# Substitutions in a minibinder against a DUF1877 family protein

The target is a DUF1877 family protein from Cyanophyceae.

Target sequence: MGIEAKFKQVSPYLLEKLKEYPDFAEVFFYAELLPDSDYWREYPIDLNNPSEVADYEDFINWVGETLQKLEEEKPEESEKMKIEIPLIIAEGKTLPLDIGRKWRELHFVLTGKDYSITLPFLISKNEEDNLPSINAIWGGKKIEYNFDYGLLRYLTDDEVKQVAKALSKFSPAMIGERFKLRGWKEDFFDYLFQYTYNPLVKYYQDAAEKGNAMFLYLT

Starting binder sequence: MKKSIDDLSEDEREEFVEDLVFIAQLIVEQGNESARRRFMEKLNAFSEEDILEMFRENPDLLELFEKI

Predicted complex (target, then binder):
Amino acid sequence: MGIEAKFKQVSPYLLEKLKEYPDFAEVFFYAELLPDSDYWREYPIDLNNPSEVADYEDFINWVGETLQKLEEEKPEESEKMKIEIPLIIAEGKTLPLDIGRKWRELHFVLTGKDYSITLPFLISKNEEDNLPSINAIWGGKKIEYNFDYGLLRYLTDDEVKQVAKALSKFSPAMIGERFKLRGWKEDFFDYLFQYTYNPLVKYYQDAAEKGNAMFLYLT
Amino acid sequence: MKKSIDDLSEDEREEFVEDLVFIAQLIVEQGNESARRRFMEKLNAFSEEDILEMFRENPDLLELFEKI
């Protein structure tokens, strides 16, 4: 029902290829639903549930259908990307991080600003509260590939390392100060910290350790 | 089957309005076909009466809607 913020790691090599040929990003994101993907290992279908079986049979065809469409509509790009397609599929089979619907609230906690205010820096200091401003959710540059709620955004591997480092220095006390500014209840603080902030920090740290770039998107 | 806005908590209602404002801004700025479809899907989840009352309570959202 709501808008969810998601993050998906990508190798620097494939990031550069997908920036050049953004229509192929669809292959990367649909690969998550292929039969041997991490998604079906984490969420096995119930073979006795006809709705789940029907959905599965539909989803596993999306990559093939997308590739056929790209070959028909963009044959020159498809030829140029021929060696990359298996790599895109292999990397796309991983699970994204989904922090859910409270991404606006987490954005304020991390930056001290509303998500609607364009921030010129990925990492800075908010002059109003003297706390770090870490644009980990709404940062990055756009790629010409549409998700339901806007264009795909990305951070390079170097930018991911910068965000991971900044997040490691961002303390629970700093989070609590911004939380108090909005007057949010304590049980929401526990929710935000446990289900959005901590998973986001861990995901950025994992990406930085692997030397990966990051896709940021809303679904 | 349509839901009632009265079934939403105060927080859920605020989030719904914030989502609609966000999507409306995408439509106005980008002309995005997917955003337009998603906007209508969210409105159609509720009765016309509920949606009109929501617009009355949220003039900024109504202003954006009139630009769509």
């Amino acid at each position: 029902m709501g808008i969810e913020a998601k993050f998906k790691q990508v190798s620097p090599y494939l990031l550069e290829k997908l920036k050049e040929y953004p229509d192929f990003a669809e292959v990367f994101f649909y690969a998550e639903l292929l039969p041997d993907s991490d998604y079906w290992r984490e969420y096995p279908i119930d073979l006795n549930n006809p709705s789940e079986v029907a959905d599965y049979e539909d989803f596993i065809n999306w990559v093939g259908e997308t590739l056929q469409k790209l070959e028909e509509e963009k044959p020159e790009e498809s030829e140029k990307m021929k060696i990359e397609i298996p790599l895109i599929i292999a990397e796309g089979k991983t699970l994204p991080l989904d922090i859910g619907r409270k991404w606006r609230e987490l954005h304020f906690v991390l930056t001290g600003k509303d998500y609607s205010i364009t921030l010129p820096f990925l990492i800075s200091k908010n002059e109003e509260d003297n706390l770090p401003s870490i644009n980990a959710i709404w940062g990055g540059k756009k790629i010409e590939y549409n998700f339901d709620y806007g264009l795909l955004r990305y951070l390079t591997d170097d930018e991911v390392k910068q965000v991971a480092k900044a997040l490691s220095k961002f303390s629970p006390a700093m989070i609590g100060e911004r939380f108090k500014l909005r007057g949010w209840k304590e049980d929401f603080f526990d929710y935000l910290f446990q289900y959005t902030y901590n998973p986001l920090v861990k995901y950025y740290q994992d990406a930085a350790e692997k030397g990966n770039a990051m896709f940021l998107y809303l679904t | 089957m349509k839901k009632s806005i009265d079934d939403l908590s105060e927080d859920e209602r605020e989030e719904f309005v914030e989502d609609l404002v966000f999507i409306a801004q995408l439509i106005v700025e980008q002309g995005n076909e997917s955003a337009r479809r998603r906007f209508m899907e969210k409105l159609n989840a509720f009765s016309e009466e509920d949606i009109l009352e929501m617009f009355r309570e949220n003039p900024d959202l109504l202003e954006l809607f009139e630009k769509i």

Every structure and binding effect described here is computed rather than measured.

## Mutant 1

Problem: What does E18Q+K42Y do to the starting binder?

Solution: It is predicted to boost binding and becomes the running best. On helix 1, Gln18 keeps the backbone hydrogen bond with target Arg104 while removing a negative charge near target Glu105. On helix 2, Lys42 touches target Tyr149 and hydrogen-bonds to the Met1 backbone, whereas Tyr42 rests against Met1 and bonds to the Gly2 backbone. Binder Phe16 and Ala45 also reach Met1. Reduced repulsion, better packing or both may explain the gain.

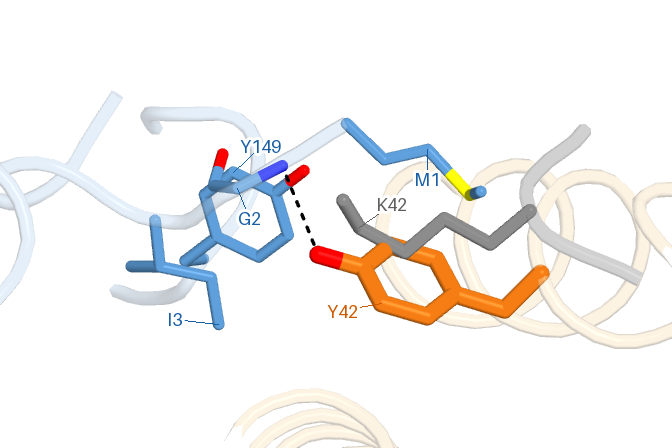
K42Y near target Met1, Gly2 and Tyr149, with the old side chain gray, the new one orange and target residues blue. Dashes in these pictures mark polar contacts in a single prediction; only those that persist from model to model count as bonds in the text.

## Mutant 2

Problem: How does I23L+A45Q affect the running best?

Solution: The pair is computed to be unfavorable and is dropped. Binder Ile23 touches target Ile3 and Tyr149, but leucine, branched differently, reaches only Tyr149. Gln45 retains alanine's contact with target Met1, while binder Phe16 and Leu26 lose target Met1 and Gly150, respectively. Looser packing is a plausible cause.

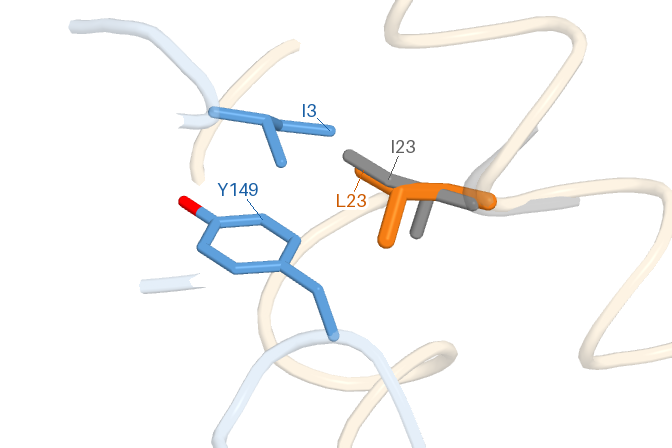
I23L beside target Ile3 and Tyr149.

## Mutant 3

Problem: What follows from Q30E+S34N?

Solution: Predicted binding is essentially unchanged, so the running best stands. Binder Gln30 only grazes target Lys142, whereas Glu30 forms a salt bridge with it. Asn34 keeps serine's contact with target Asp148 and adds a hydrogen bond to the Phe147 backbone. These polar gains may merely repay the cost of displacing water.

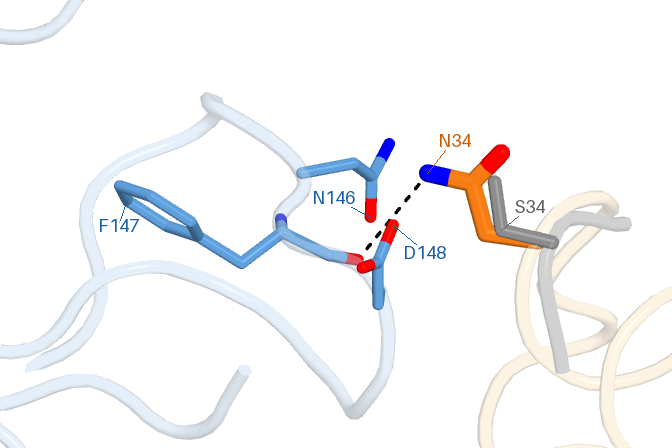
S34N beside target Asn146, Phe147 and Asp148.

## Mutant 4

Problem: How does F22V+E41L fare?

Solution: It is computed to be neutral and is not kept. The smaller Val22 retains target Trp103 and Tyr115 and picks up Ile3, but gives up phenylalanine's contacts with Trp138, Tyr149 and Leu218. Binder Gln18 and Val21 now meet target Tyr115, perhaps compensating. Either residue at binder position 41 just brushes target Met1.

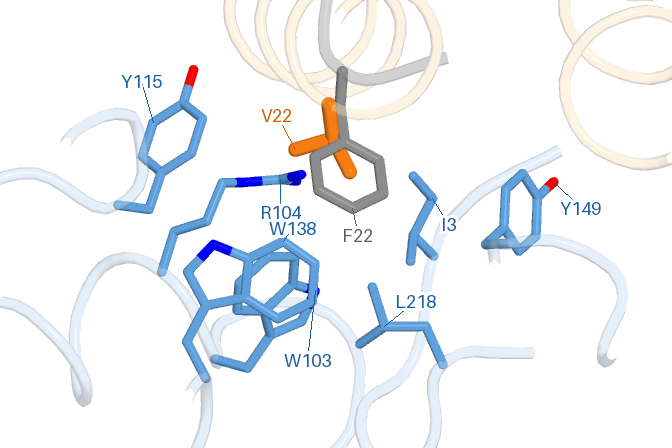
F22V among target Ile3, Trp103, Tyr115, Trp138, Tyr149 and Leu218.

## Mutant 5

Problem: What is the effect of I23D+E41A?

Solution: It is predicted to diminish binding sharply and is discarded. The binder cannot be placed reliably on the target, so its new contacts are unknown. Because Ile23 lies against target Ile3 and Tyr149 while Glu41 hardly reaches Met1, burying a charge at position 23 is the likelier cause, though neither substitution is tested alone.

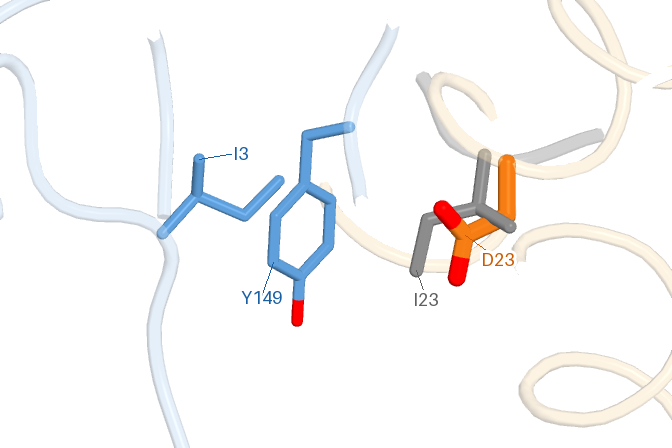
The site of I23D, with target Ile3 and Tyr149.

## Mutant 6

Problem: What happens with S34N+A45E?

Solution: Computed binding stays about level, and the pair is set aside. Binder Asn34 again keeps target Asp148 and adds a hydrogen bond to the Phe147 backbone. Glu45 touches target Met1 as alanine does, but binder Phe16 loses that residue.

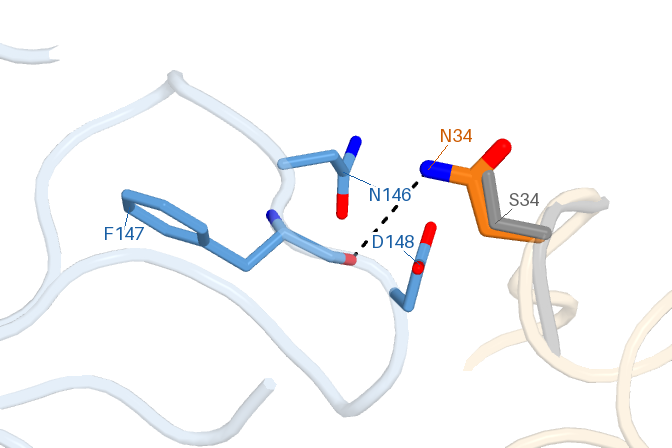
S34N with target Asn146, Phe147 and Asp148.

## Mutant 7

Problem: How does S34N+L64K compare with the running best?

Solution: It is computed to be favorable, and both substitutions are carried forward. On helix 4, Leu64 has no lasting target contact, whereas Lys64 forms a salt bridge with target Asp114. Asn34, like serine, touches target Asp148. Binder Gln30 also settles against target Leu151 and hydrogen-bonds to its backbone. The neutral results of earlier S34N pairs point toward Lys64, although the combination may be what matters.

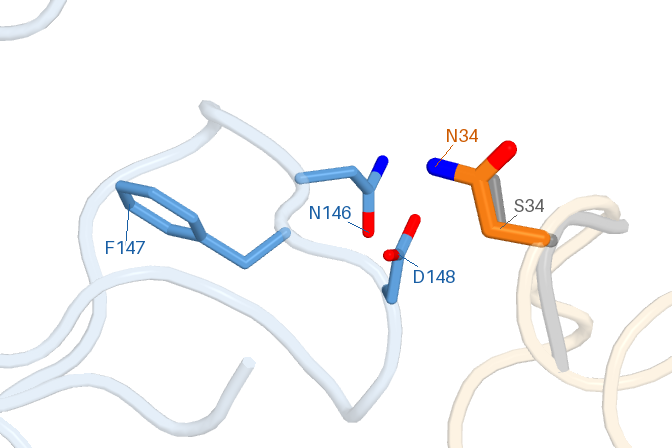
S34N next to target Asn146, Phe147 and Asp148.

## Mutant 8

Problem: What does E15D+A45L do?

Solution: This pair is computed to be strongly unfavorable and is rejected. Binder Glu15 forms salt bridges with target Arg101 and Lys102; the shorter Asp15 keeps only Lys102 and sits near the target's negative Glu105. Leu45 still touches target Met1, but binder Leu26 and Gln30 lose target Gly150 and Leu151. An acid's reach may matter at position 15, though added bulk at 45 could also contribute.

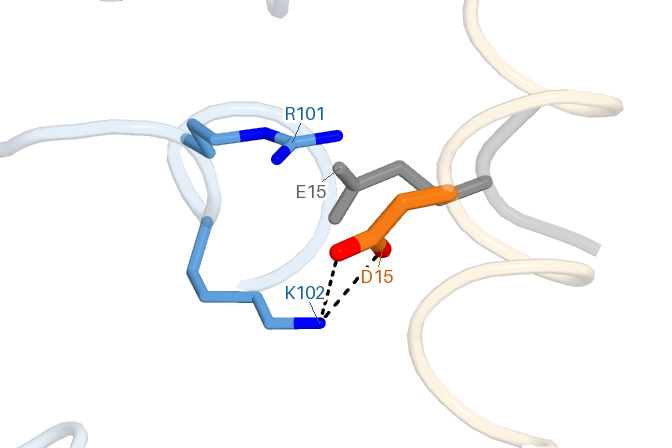
E15D beside target Arg101 and Lys102.

## Mutant 9

Problem: What comes of V28K+Q30E?

Solution: Little change in binding is predicted, and the running best stays. Neither valine nor lysine at binder position 28 engages the target consistently. Glu30 preserves glutamine's contacts with target Leu151 and adds a salt bridge to Lys142. Binder Phe22 and Glu29 gain target Ile117, but Lys64 loses target Asp114, so the changes may cancel.

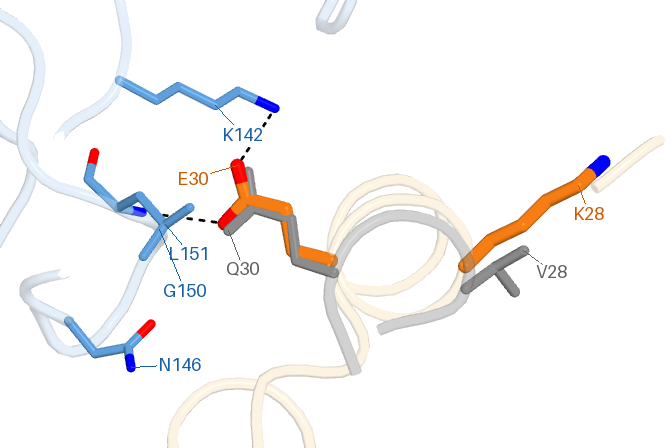
Q30E and V28K, with target Lys142, Asn146, Gly150 and Leu151.

## Mutant 10

Problem: How does the binder respond to S9T+Q30E?

Solution: The computed effect is neutral, and neither substitution is kept. Binder loop position 9 makes no lasting target contact as serine or threonine. Glu30 again holds target Leu151 and pairs with Lys142, so that extra salt bridge appears to add little.

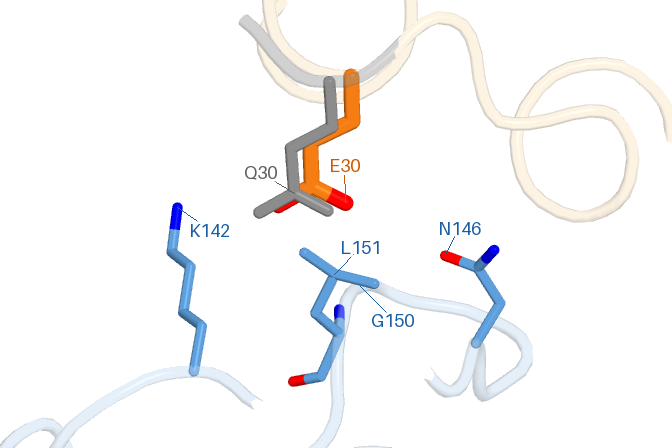
Q30E near target Lys142 and Leu151.

## Mutant 11

Problem: What results from K3L+E15K?

Solution: It is predicted to diminish binding and is dropped. Binder loop position 3 only skims target Met1 either way. Lys15 trades glutamate's salt bridges with target Arg101 and Lys102 for one with Glu105, and lies near positive Lys102 and Arg104. This largely basic patch probably prefers an acidic partner.

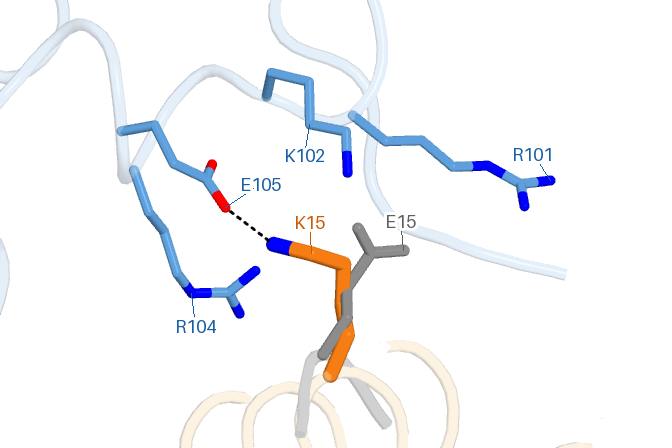
E15K among target Arg101, Lys102, Arg104 and Glu105.

## Mutant 12

Problem: How does F22M+Q30W fare?

Solution: It is computed to be highly unfavorable, leaving the running best in place. Met22 keeps phenylalanine's hydrophobic partners except target Ile3. Trp30 leans on target Lys142, abandoning glutamine's packing and hydrogen bond with Leu151, and binder Lys64 loses target Asp114. Since mutant 4 tolerates a smaller residue at 22, the bulky Trp30 is the stronger suspect, though this is unproven.

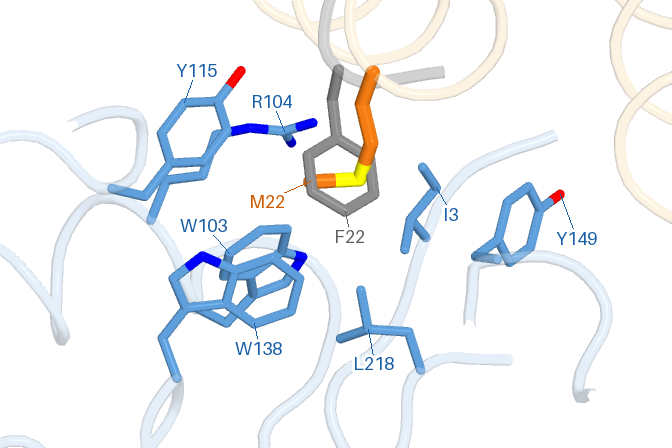
F22M among target Ile3, Trp103, Tyr115, Trp138 and Leu218.

## Mutant 13

Problem: What is the effect of F22W+N34A?

Solution: The pair is predicted to diminish binding and is not adopted. Trp22 keeps phenylalanine's contacts and adds a hydrogen bond to the target Tyr149 backbone, while Ala34 loses asparagine's contact with target Asp148. Binder Ile23 and Gln30 also part from target Ile3 and Leu151, respectively. The larger ring may displace helix 1, or the loss at 34 may be responsible.

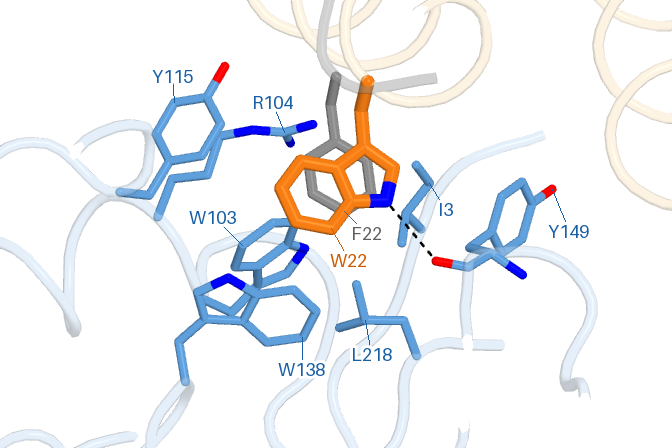
F22W among target Ile3, Trp103, Tyr115, Trp138, Tyr149 and Leu218.

## Mutant 14

Problem: What happens with Q18K+F46N?

Solution: Binding is predicted to diminish greatly, so the pair is discarded. Lys18 retains glutamine's contacts with target Arg104, and Asn46, in a binder loop, loses only phenylalanine's faint contact with target Met1. These local changes hardly explain the drop. Elsewhere, binder Phe16 loses target Met1, Gln30 its hydrogen bond and Lys64 its salt bridge, suggesting a wider shift.

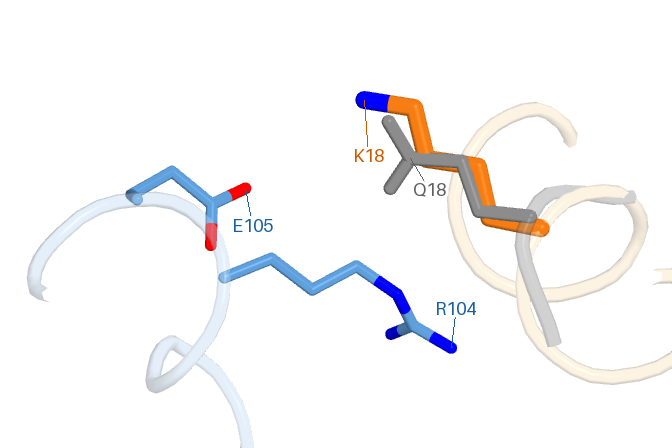
Q18K beside target Arg104 and Glu105.

## Mutant 15

Problem: What does Q30S+Y42L do?

Solution: It is computed to be very unfavorable and is rejected. Ser30 loses glutamine's hold on target Leu151. Leu42 lacks tyrosine's hydrogen bond to target Gly2 and scarcely reaches Met1. Binder Arg38 trades its salt bridge with target Asp148 for a hydrogen bond to Tyr149, and binder Phe46 replaces Ala45 against Met1. Shortening both side chains probably removes useful anchors to the target backbone.

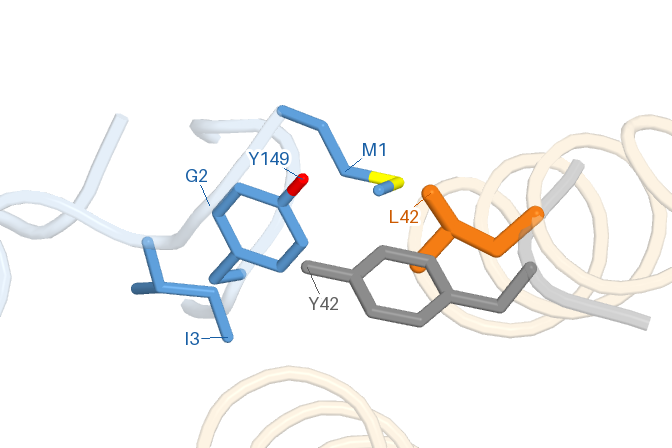
Y42L near target Met1, Gly2, Ile3 and Tyr149.

## The overall best design

Mutant 7, carrying E18Q+S34N+K42Y+L64K, is the overall best and is predicted to bind far better than the starting binder.

Final sequence: MKKSIDDLSEDEREEFVQDLVFIAQLIVEQGNENARRRFMEYLNAFSEEDILEMFRENPDLLEKFEKI

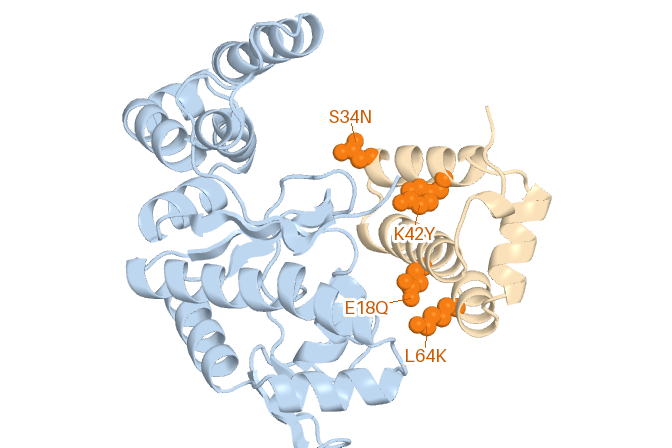
The final complex, with the target pale blue, the binder pale orange and side chains that differ from the start as orange spheres.

## What this target wants from a binder

The predictions favor a hydrophobic center on binder helix 1: Phe22 against target Ile3, Trp103, Tyr115, Trp138 and Leu218, with binder Ile23 and Leu26 on target Tyr149. Valine appears tolerable at 22. Alongside, the target's Arg101, Lys102 and Arg104 suit the binder's acidic Glu15 and Asp19 and neutral Gln18.

Around this center, they favor binder Tyr42 at target Met1 and Gly2, glutamine or glutamate at 30 for the target Leu151 backbone, Asn34, Arg37 and Arg38 around target Asp148, and Lys64 facing target Asp114.

Because the substitutions come in pairs, individual warnings are inferences. The predictions disfavor aspartate or leucine at binder position 23, a shorter or positive residue at 15, lysine at 18, asparagine at 46, tryptophan at 22 or 30, and shortening 30 and 42 together. An added polar contact alone does not reliably improve predicted binding.